# Minibinder substitutions against an ArsR family transcriptional regulator

The target is an ArsR family transcriptional regulator.

Target sequence: MKLKDVEIVVMSDEEYREHLNQLFERVRRGEIHEPEPHKIMARTAEDIGMILTRERLRLLQIIREKRPESISELARILKRKEPNVHTDLTFLEGIGLLELKEGKDHVRKVPVVDYDALHITVPLTA

Starting binder: MTFKEFEKVKKDKEKVKKLSPEDLKIIYLFIDIEFKSAGKINKEFDKFKKKHEKDIKEVLKTGKMTEKQREILIDFVFLVYL

Structure prediction before any mutation:
Amino acid sequence: MKLKDVEIVVMSDEEYREHLNQLFERVRRGEIHEPEPHKIMARTAEDIGMILTRERLRLLQIIREKRPESISELARILKRKEPNVHTDLTFLEGIGLLELKEGKDHVRKVPVVDYDALHITVPLTA
Amino acid sequence: MTFKEFEKVKKDKEKVKKLSPEDLKIIYLFIDIEFKSAGKINKEFDKFKKKHEKDIKEVLKTGKMTEKQREILIDFVFLVYL
């Protein structure tokens, strides 16, 4: 079985600082130039709620299931106003949860979700 | 420079101004990746990156940095930390 899922991990302040130390070293050594795909490091559980609103989760599901060919088509399926959909797409692209690829006409952007599930880990111990 | 040294440097404008081009490139990449990985988006940072998109892309592609491009990256560190 191939796992194409996205992982979101909540870290303590100490775990996050160590994560930052390791990230800095990997960048310095030239080992990383972009965020690792399919992995997001949240500092608090509150941040997860701000990232994954109900509307954003529904948006991701519809993109994965229906594979709309434009933002306008996506907005129609969602029954949402296009500017609000665009705002969510821009945010989600910025954190690596989707891609906006150039469509066949080289003008429209096509949203792409290439994973099947989100996994959220919230440690209950320090 | 180490991450621990960077944590001290980022709080001191005069030390930031003295960062080497290579350190500035590393710091820019680190900040960019950290914000994306943490699910944090700052409109001021996005506006800055859009305004200087060509210069930033050129620095990252070539590894060389003009004085103008160096000042751009110094200003970014100021925006983020100072």

All structures and binding effects described here are computed predictions, not measurements.

## I26L, S37L and F48K

Predicted affinity falls when these substitutions are made in the starting binder, which remains the reference. In the binder's third helix, L26 keeps contact with target F24 and R28 and adds V27. L37 lies against target L23 and P35, but the backbone hydrogen bond that S37 makes with target M41 is gone. Binder I27 and I33 also lose contacts, while position 48 has no steady partner either way. The new hydrophobic contacts may not make up for these losses.

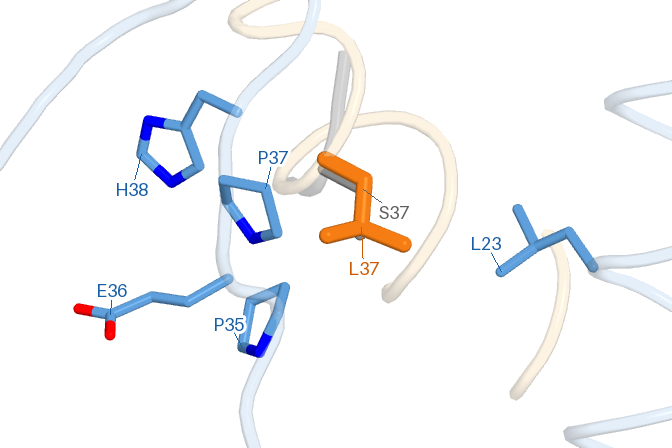
S37L near target L23, P35, E36, P37 and H38, with the old binder laid onto the new pose, the old side chain gray, the new one orange and target residues blue. Each close-up shows one of several predicted models, with close polar atoms joined by dashes; the text counts only contacts that most of the models share.

## F3L and I33M

This pair lowers predicted affinity. L3, in the first helix, meets the same target residues as the phenylalanine: L20, N21 and F24. In the third helix, I33 touches target L23 and the loop from I32 to P35, whereas M33 keeps only L23. Binder M1 and F6 also leave target F24, and binder K36 leaves P35. Flexible methionine may hold the loop less well than branched isoleucine, although F3L could share the cost.

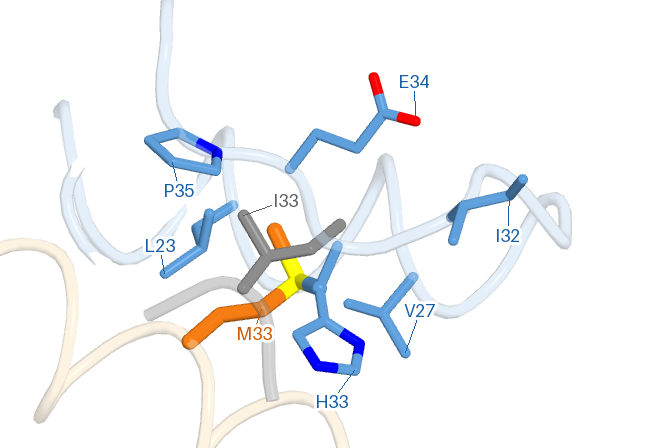
I33M with target L23, V27, I32, H33, E34 and P35.

## F3N and G39F

The mutant carrying F3N and G39F has lower predicted affinity. The pose shifts, and small, polar N3 keeps none of the phenylalanine's contacts with target L20, N21 and F24. Binder G39, in a loop, only grazes target I40, I51, F91 and I95, and F39 finds no steady partner. Lost packing at position 3 and too little room at 39 are both plausible causes.

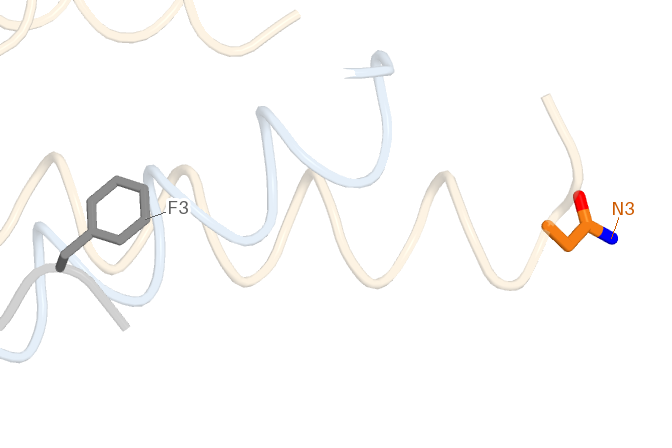
F3N, with the old binder laid onto the new pose and no target residue near enough to draw.

## F30R, I33L and I41G

Predicted affinity falls sharply with these three substitutions. The mutant cannot be placed reliably on the target, so its contacts are unknown. In the reference, F30 covers target L20, L23 and F24, I33 spans L23 and the I32–P35 loop, and I41 rests on target F91. Putting a charge on a hydrophobic patch, reshaping position 33 and removing the side chain at 41 probably disturb too much of the interface at once.

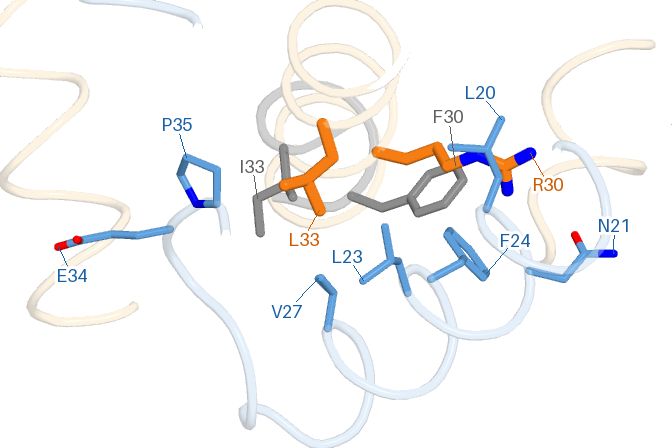
I33L and F30R with target L20, N21, L23, F24, V27, E34 and P35.

## F30L, S37R and I41Y

Here predicted affinity drops. L30 still touches target L23 and F24 but no longer reaches L20. R37 retains the backbone hydrogen bond to target M41, and Y41 stays on target F91, so neither gains a partner. Binder I27, I33 and K36 each lose a contact as well. The pattern suggests that leucine covers the helical patch less fully than phenylalanine, but its effect is not isolated.

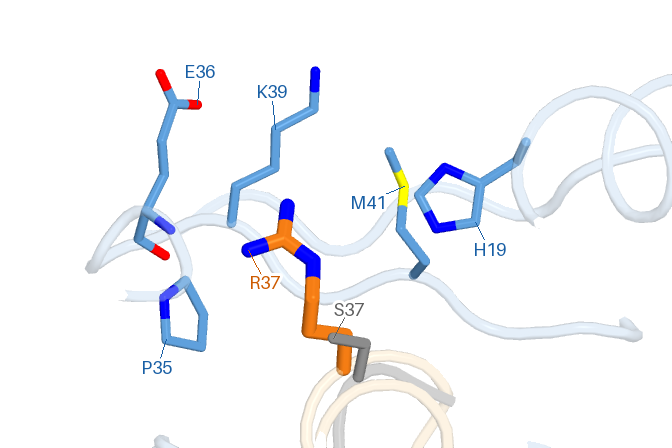
S37R with target H19, P35, E36, K39 and M41.

## F3Y and K40R

Predicted affinity holds about level for this pair, and neither substitution is kept. Y3 preserves the aromatic packing against target L20, N21 and F24, though binder M1 loses F24. In the loop after the third helix, R40 gains a salt bridge to target D47 but, like the lysine, sits near the positive charge of target R43. These small gains and losses may cancel.

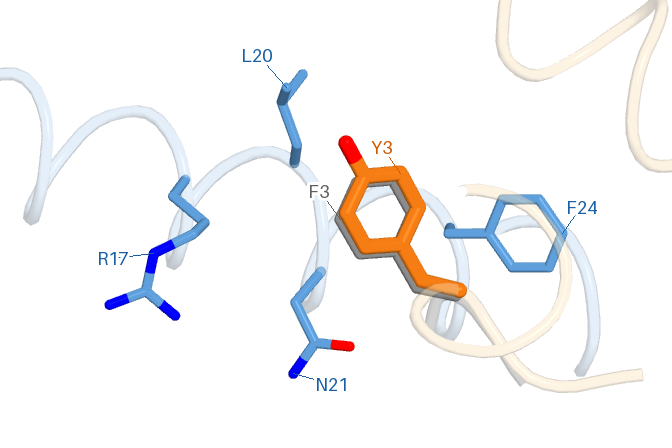
F3Y with target R17, L20, N21 and F24.

## F3V, F6I and A38L

Together these cause a large fall in predicted affinity. No dependable pose emerges. In the reference, binder F3 and F6 both lie against target F24, and A38 lightly touches target Y16, I40, M41 and I51. Shrinking two aromatic side chains could uncover F24, while leucine could crowd the space around position 38. The mutant does not separate these possibilities.

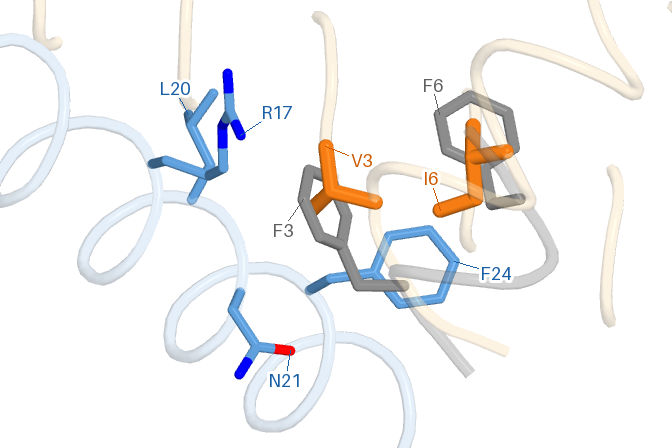
F3V and F6I near target R17, L20, N21 and F24, with the mutant laid onto the earlier design's pose.

## L29I and S37Q

Predicted affinity rises with L29I and S37Q, and this mutant becomes the reference. I29 keeps the leucine's contact with target V27 and adds H33. Q37 preserves the backbone hydrogen bond to target M41, gains a hydrogen bond to H19 and lies against P35. Glutamine's length and polar tip appear to suit this mixed surface, but either substitution could account for the gain.

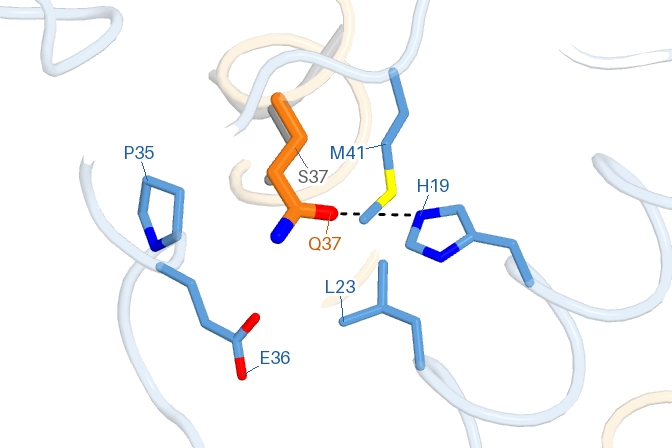
S37Q with target H19, L23, P35, E36 and M41.

## A38S

This single substitution raises predicted affinity and is carried forward. S38, at the end of the third helix, makes only light contact with target I40, M41 and A42. The clearer changes are in the following loop, where binder K40 forms a salt bridge with target D47 and binder I41 adds target G94 and I95. Serine may help that loop settle, since its own contacts do little to explain the result.

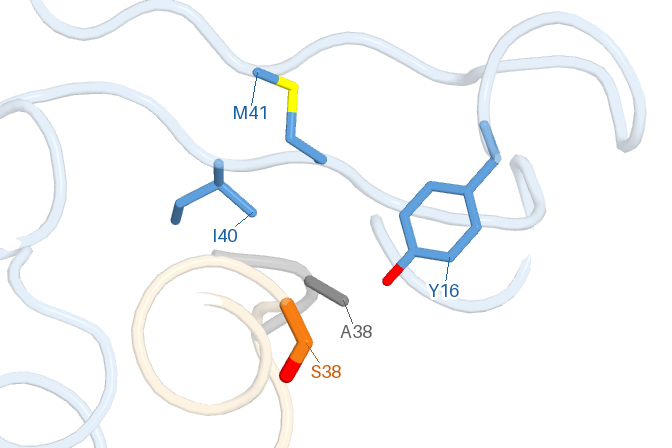
A38S with target Y16, I40 and M41.

## F30L, I33M and E34Y

Predicted affinity falls steeply for this triple mutant. Its position on the target is too uncertain to assign contacts. Besides altering the two central hydrophobic residues, it replaces binder E34, which hydrogen-bonds to target Y16 and touches L20. F30L and I33M each lose contacts in earlier mutants, so combining them while removing the glutamate may leave the third helix poorly anchored.

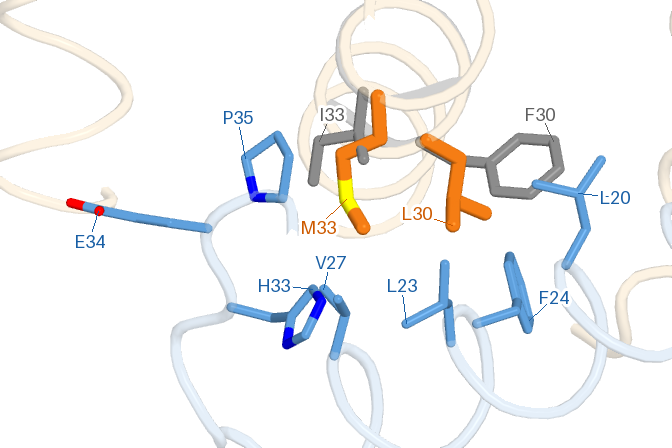
I33M and F30L with target L20, L23, F24, V27, H33, E34 and P35.

## K4E, K36R and D46L

With these substitutions predicted affinity rises, and all three enter the reference. R36 keeps the lysine's contact with target P35 and adds a salt bridge to target E34 and a hydrogen bond to the backbone of G94. In the fourth helix, L46 reaches target T90, where the aspartate has no steady partner. Position 4 makes no lasting contact before or after.

The new contacts seem to outweigh two drawbacks: binder K40 loses its salt bridge to target D47, and binder D32 now sits near the like charge of target E34.

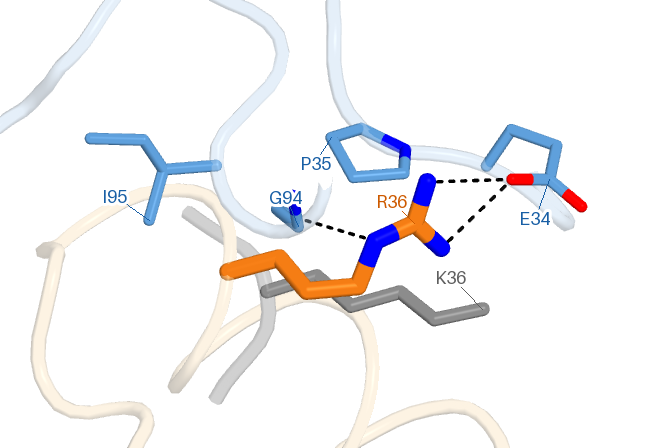
K36R with target E34, P35, G94 and I95.

## K15A

Predicted affinity is essentially unchanged by K15A, and the reference keeps its lysine. Position 15 lies in the binder's second helix, where neither side chain makes steady contact with the target. Removing the charge there apparently matters little to the interface.

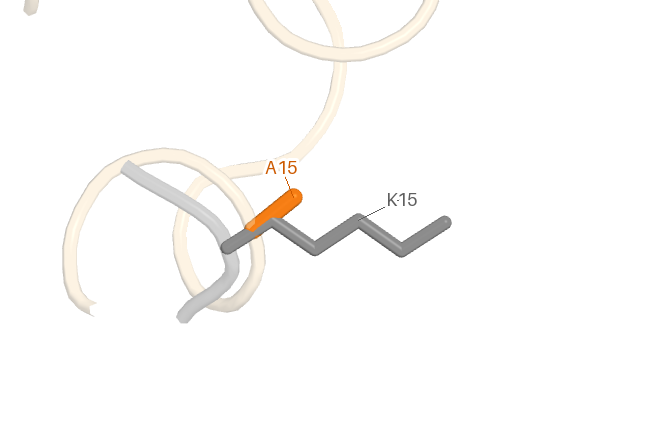
K15A, with no target residue near enough to draw.

## I26V and F45Q

This mutant shows a fall in predicted affinity. V26 touches the same target residues as I26, namely F24, V27 and R28. Position 45, in the fourth helix, has no steady target contact with either side chain, and binder Q37 even gains one with P35. The contacts therefore do not explain the loss. Valine may bury less surface, or F45 may support the binder's own fold.

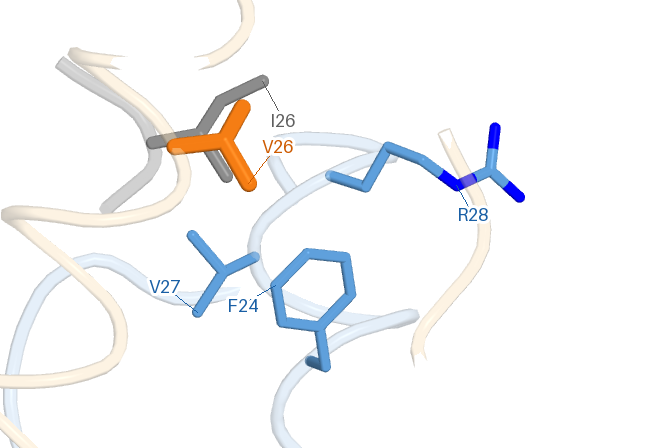
I26V with target F24, V27 and R28.

## R36Y

On its own, R36Y produces a large drop in predicted affinity. Y36 lies against target P35 and G96 but loses both the salt bridge to target E34 and the hydrogen bond to the G94 backbone. Binder I33 loses target H33, and Q37 gives up its packing on M41 while gaining a hydrogen bond to H19. Relief of the like-charge pairing at binder D32 does not compensate. The site appears to favor a long, positive side chain over an aromatic ring.

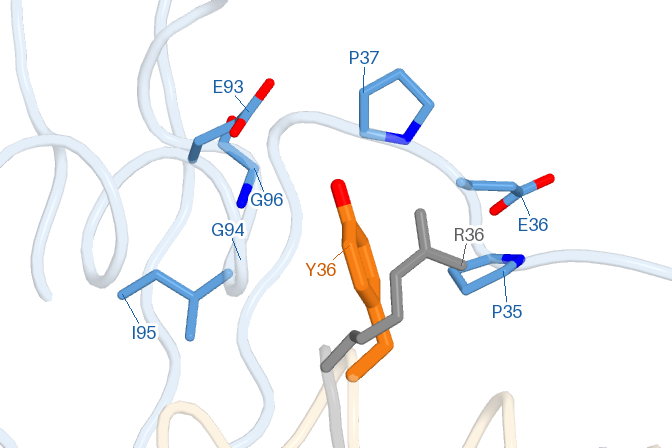
R36Y with target P35, E36, P37, E93, G94, I95 and G96.

## F3W and S38E

Predicted affinity falls markedly with this pair. W3 retains target L20, N21 and F24. E38 packs against and hydrogen-bonds to target Y16, which serine only brushes, but binder R36 loses its hydrogen bond to the G94 backbone. A larger, charged residue at 38 may push the helix end out of place, although the bulk of tryptophan could also contribute.

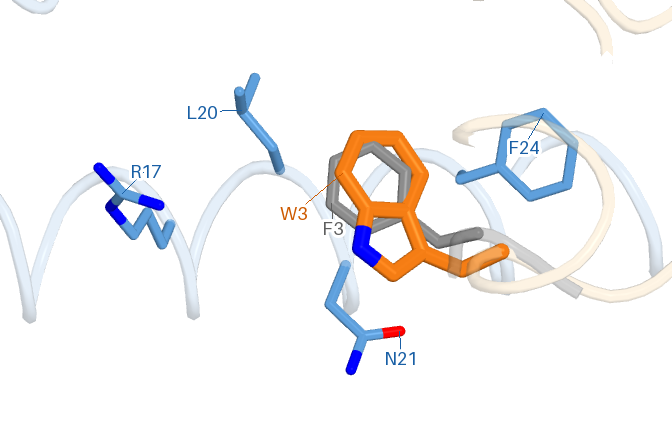
F3W with target R17, L20, N21 and F24.

## F3Y

Tested alone, F3Y leaves predicted affinity about where it is and is not adopted. Tyrosine makes the same contacts as phenylalanine with target L20, N21 and F24. The ring seems to do the work, with the hydroxyl tolerated but adding nothing evident.

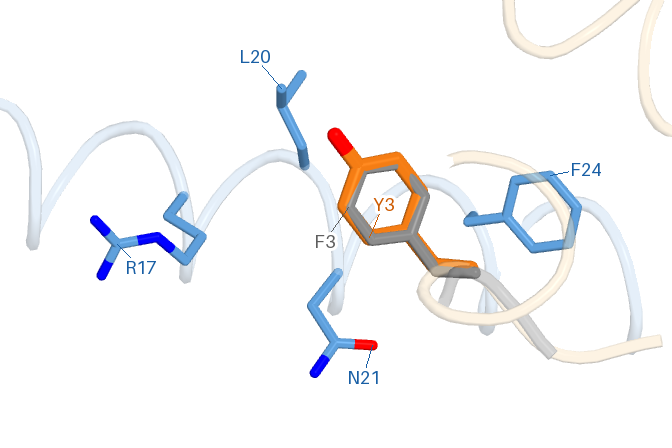
F3Y in the later reference, with target R17, L20, N21 and F24.

## Final design and target preferences

The best design carries K4E, L29I, K36R, S37Q, A38S and D46L. Its predicted affinity is far higher than that of the starting binder, and its interface is modelled with confidence.

Final binder: MTFEEFEKVKKDKEKVKKLSPEDLKIIYIFIDIEFRQSGKINKEFLKFKKKHEKDIKEVLKTGKMTEKQREILIDFVFLVYL

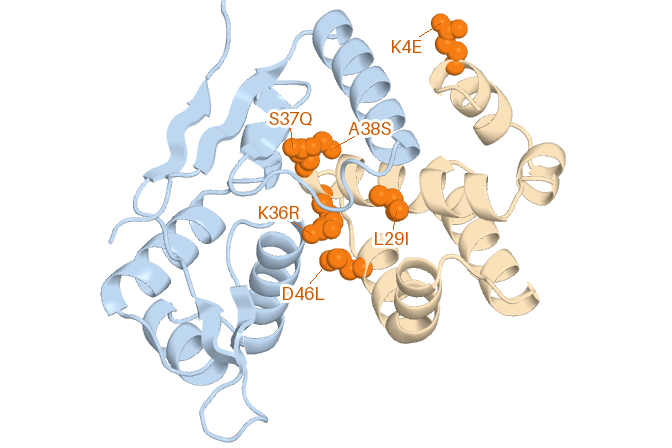
The final complex, with the target pale blue, the binder pale orange and side chains that differ from the start as orange spheres.

The predictions favor broad hydrophobic coverage of target L20, L23, F24 and V27. Binder F3, F6 and F30 supply aromatic rings, with tyrosine an equal alternative at 3. Isoleucines at 26, 29 and 33 extend the packing, the latter two onto the target's I32–P35 loop. On a second patch, binder I41 meets target F91, G94 and I95, and L46 meets T90.

Among polar contacts, the best-supported choice is arginine at 36, linking target E34 and the G94 backbone. The favored design also keeps binder E34 paired with target Y16, and Q37 with its backbone bonded to target M41. Serine is preferred to alanine at 38.

The predictions argue against tyrosine at 36. More tentatively, because these substitutions come in groups, they disfavor non-aromatic residues at 3, 6 and 30, replacements for isoleucine at 26, 33 and 41, and bulky side chains at 38 or 39.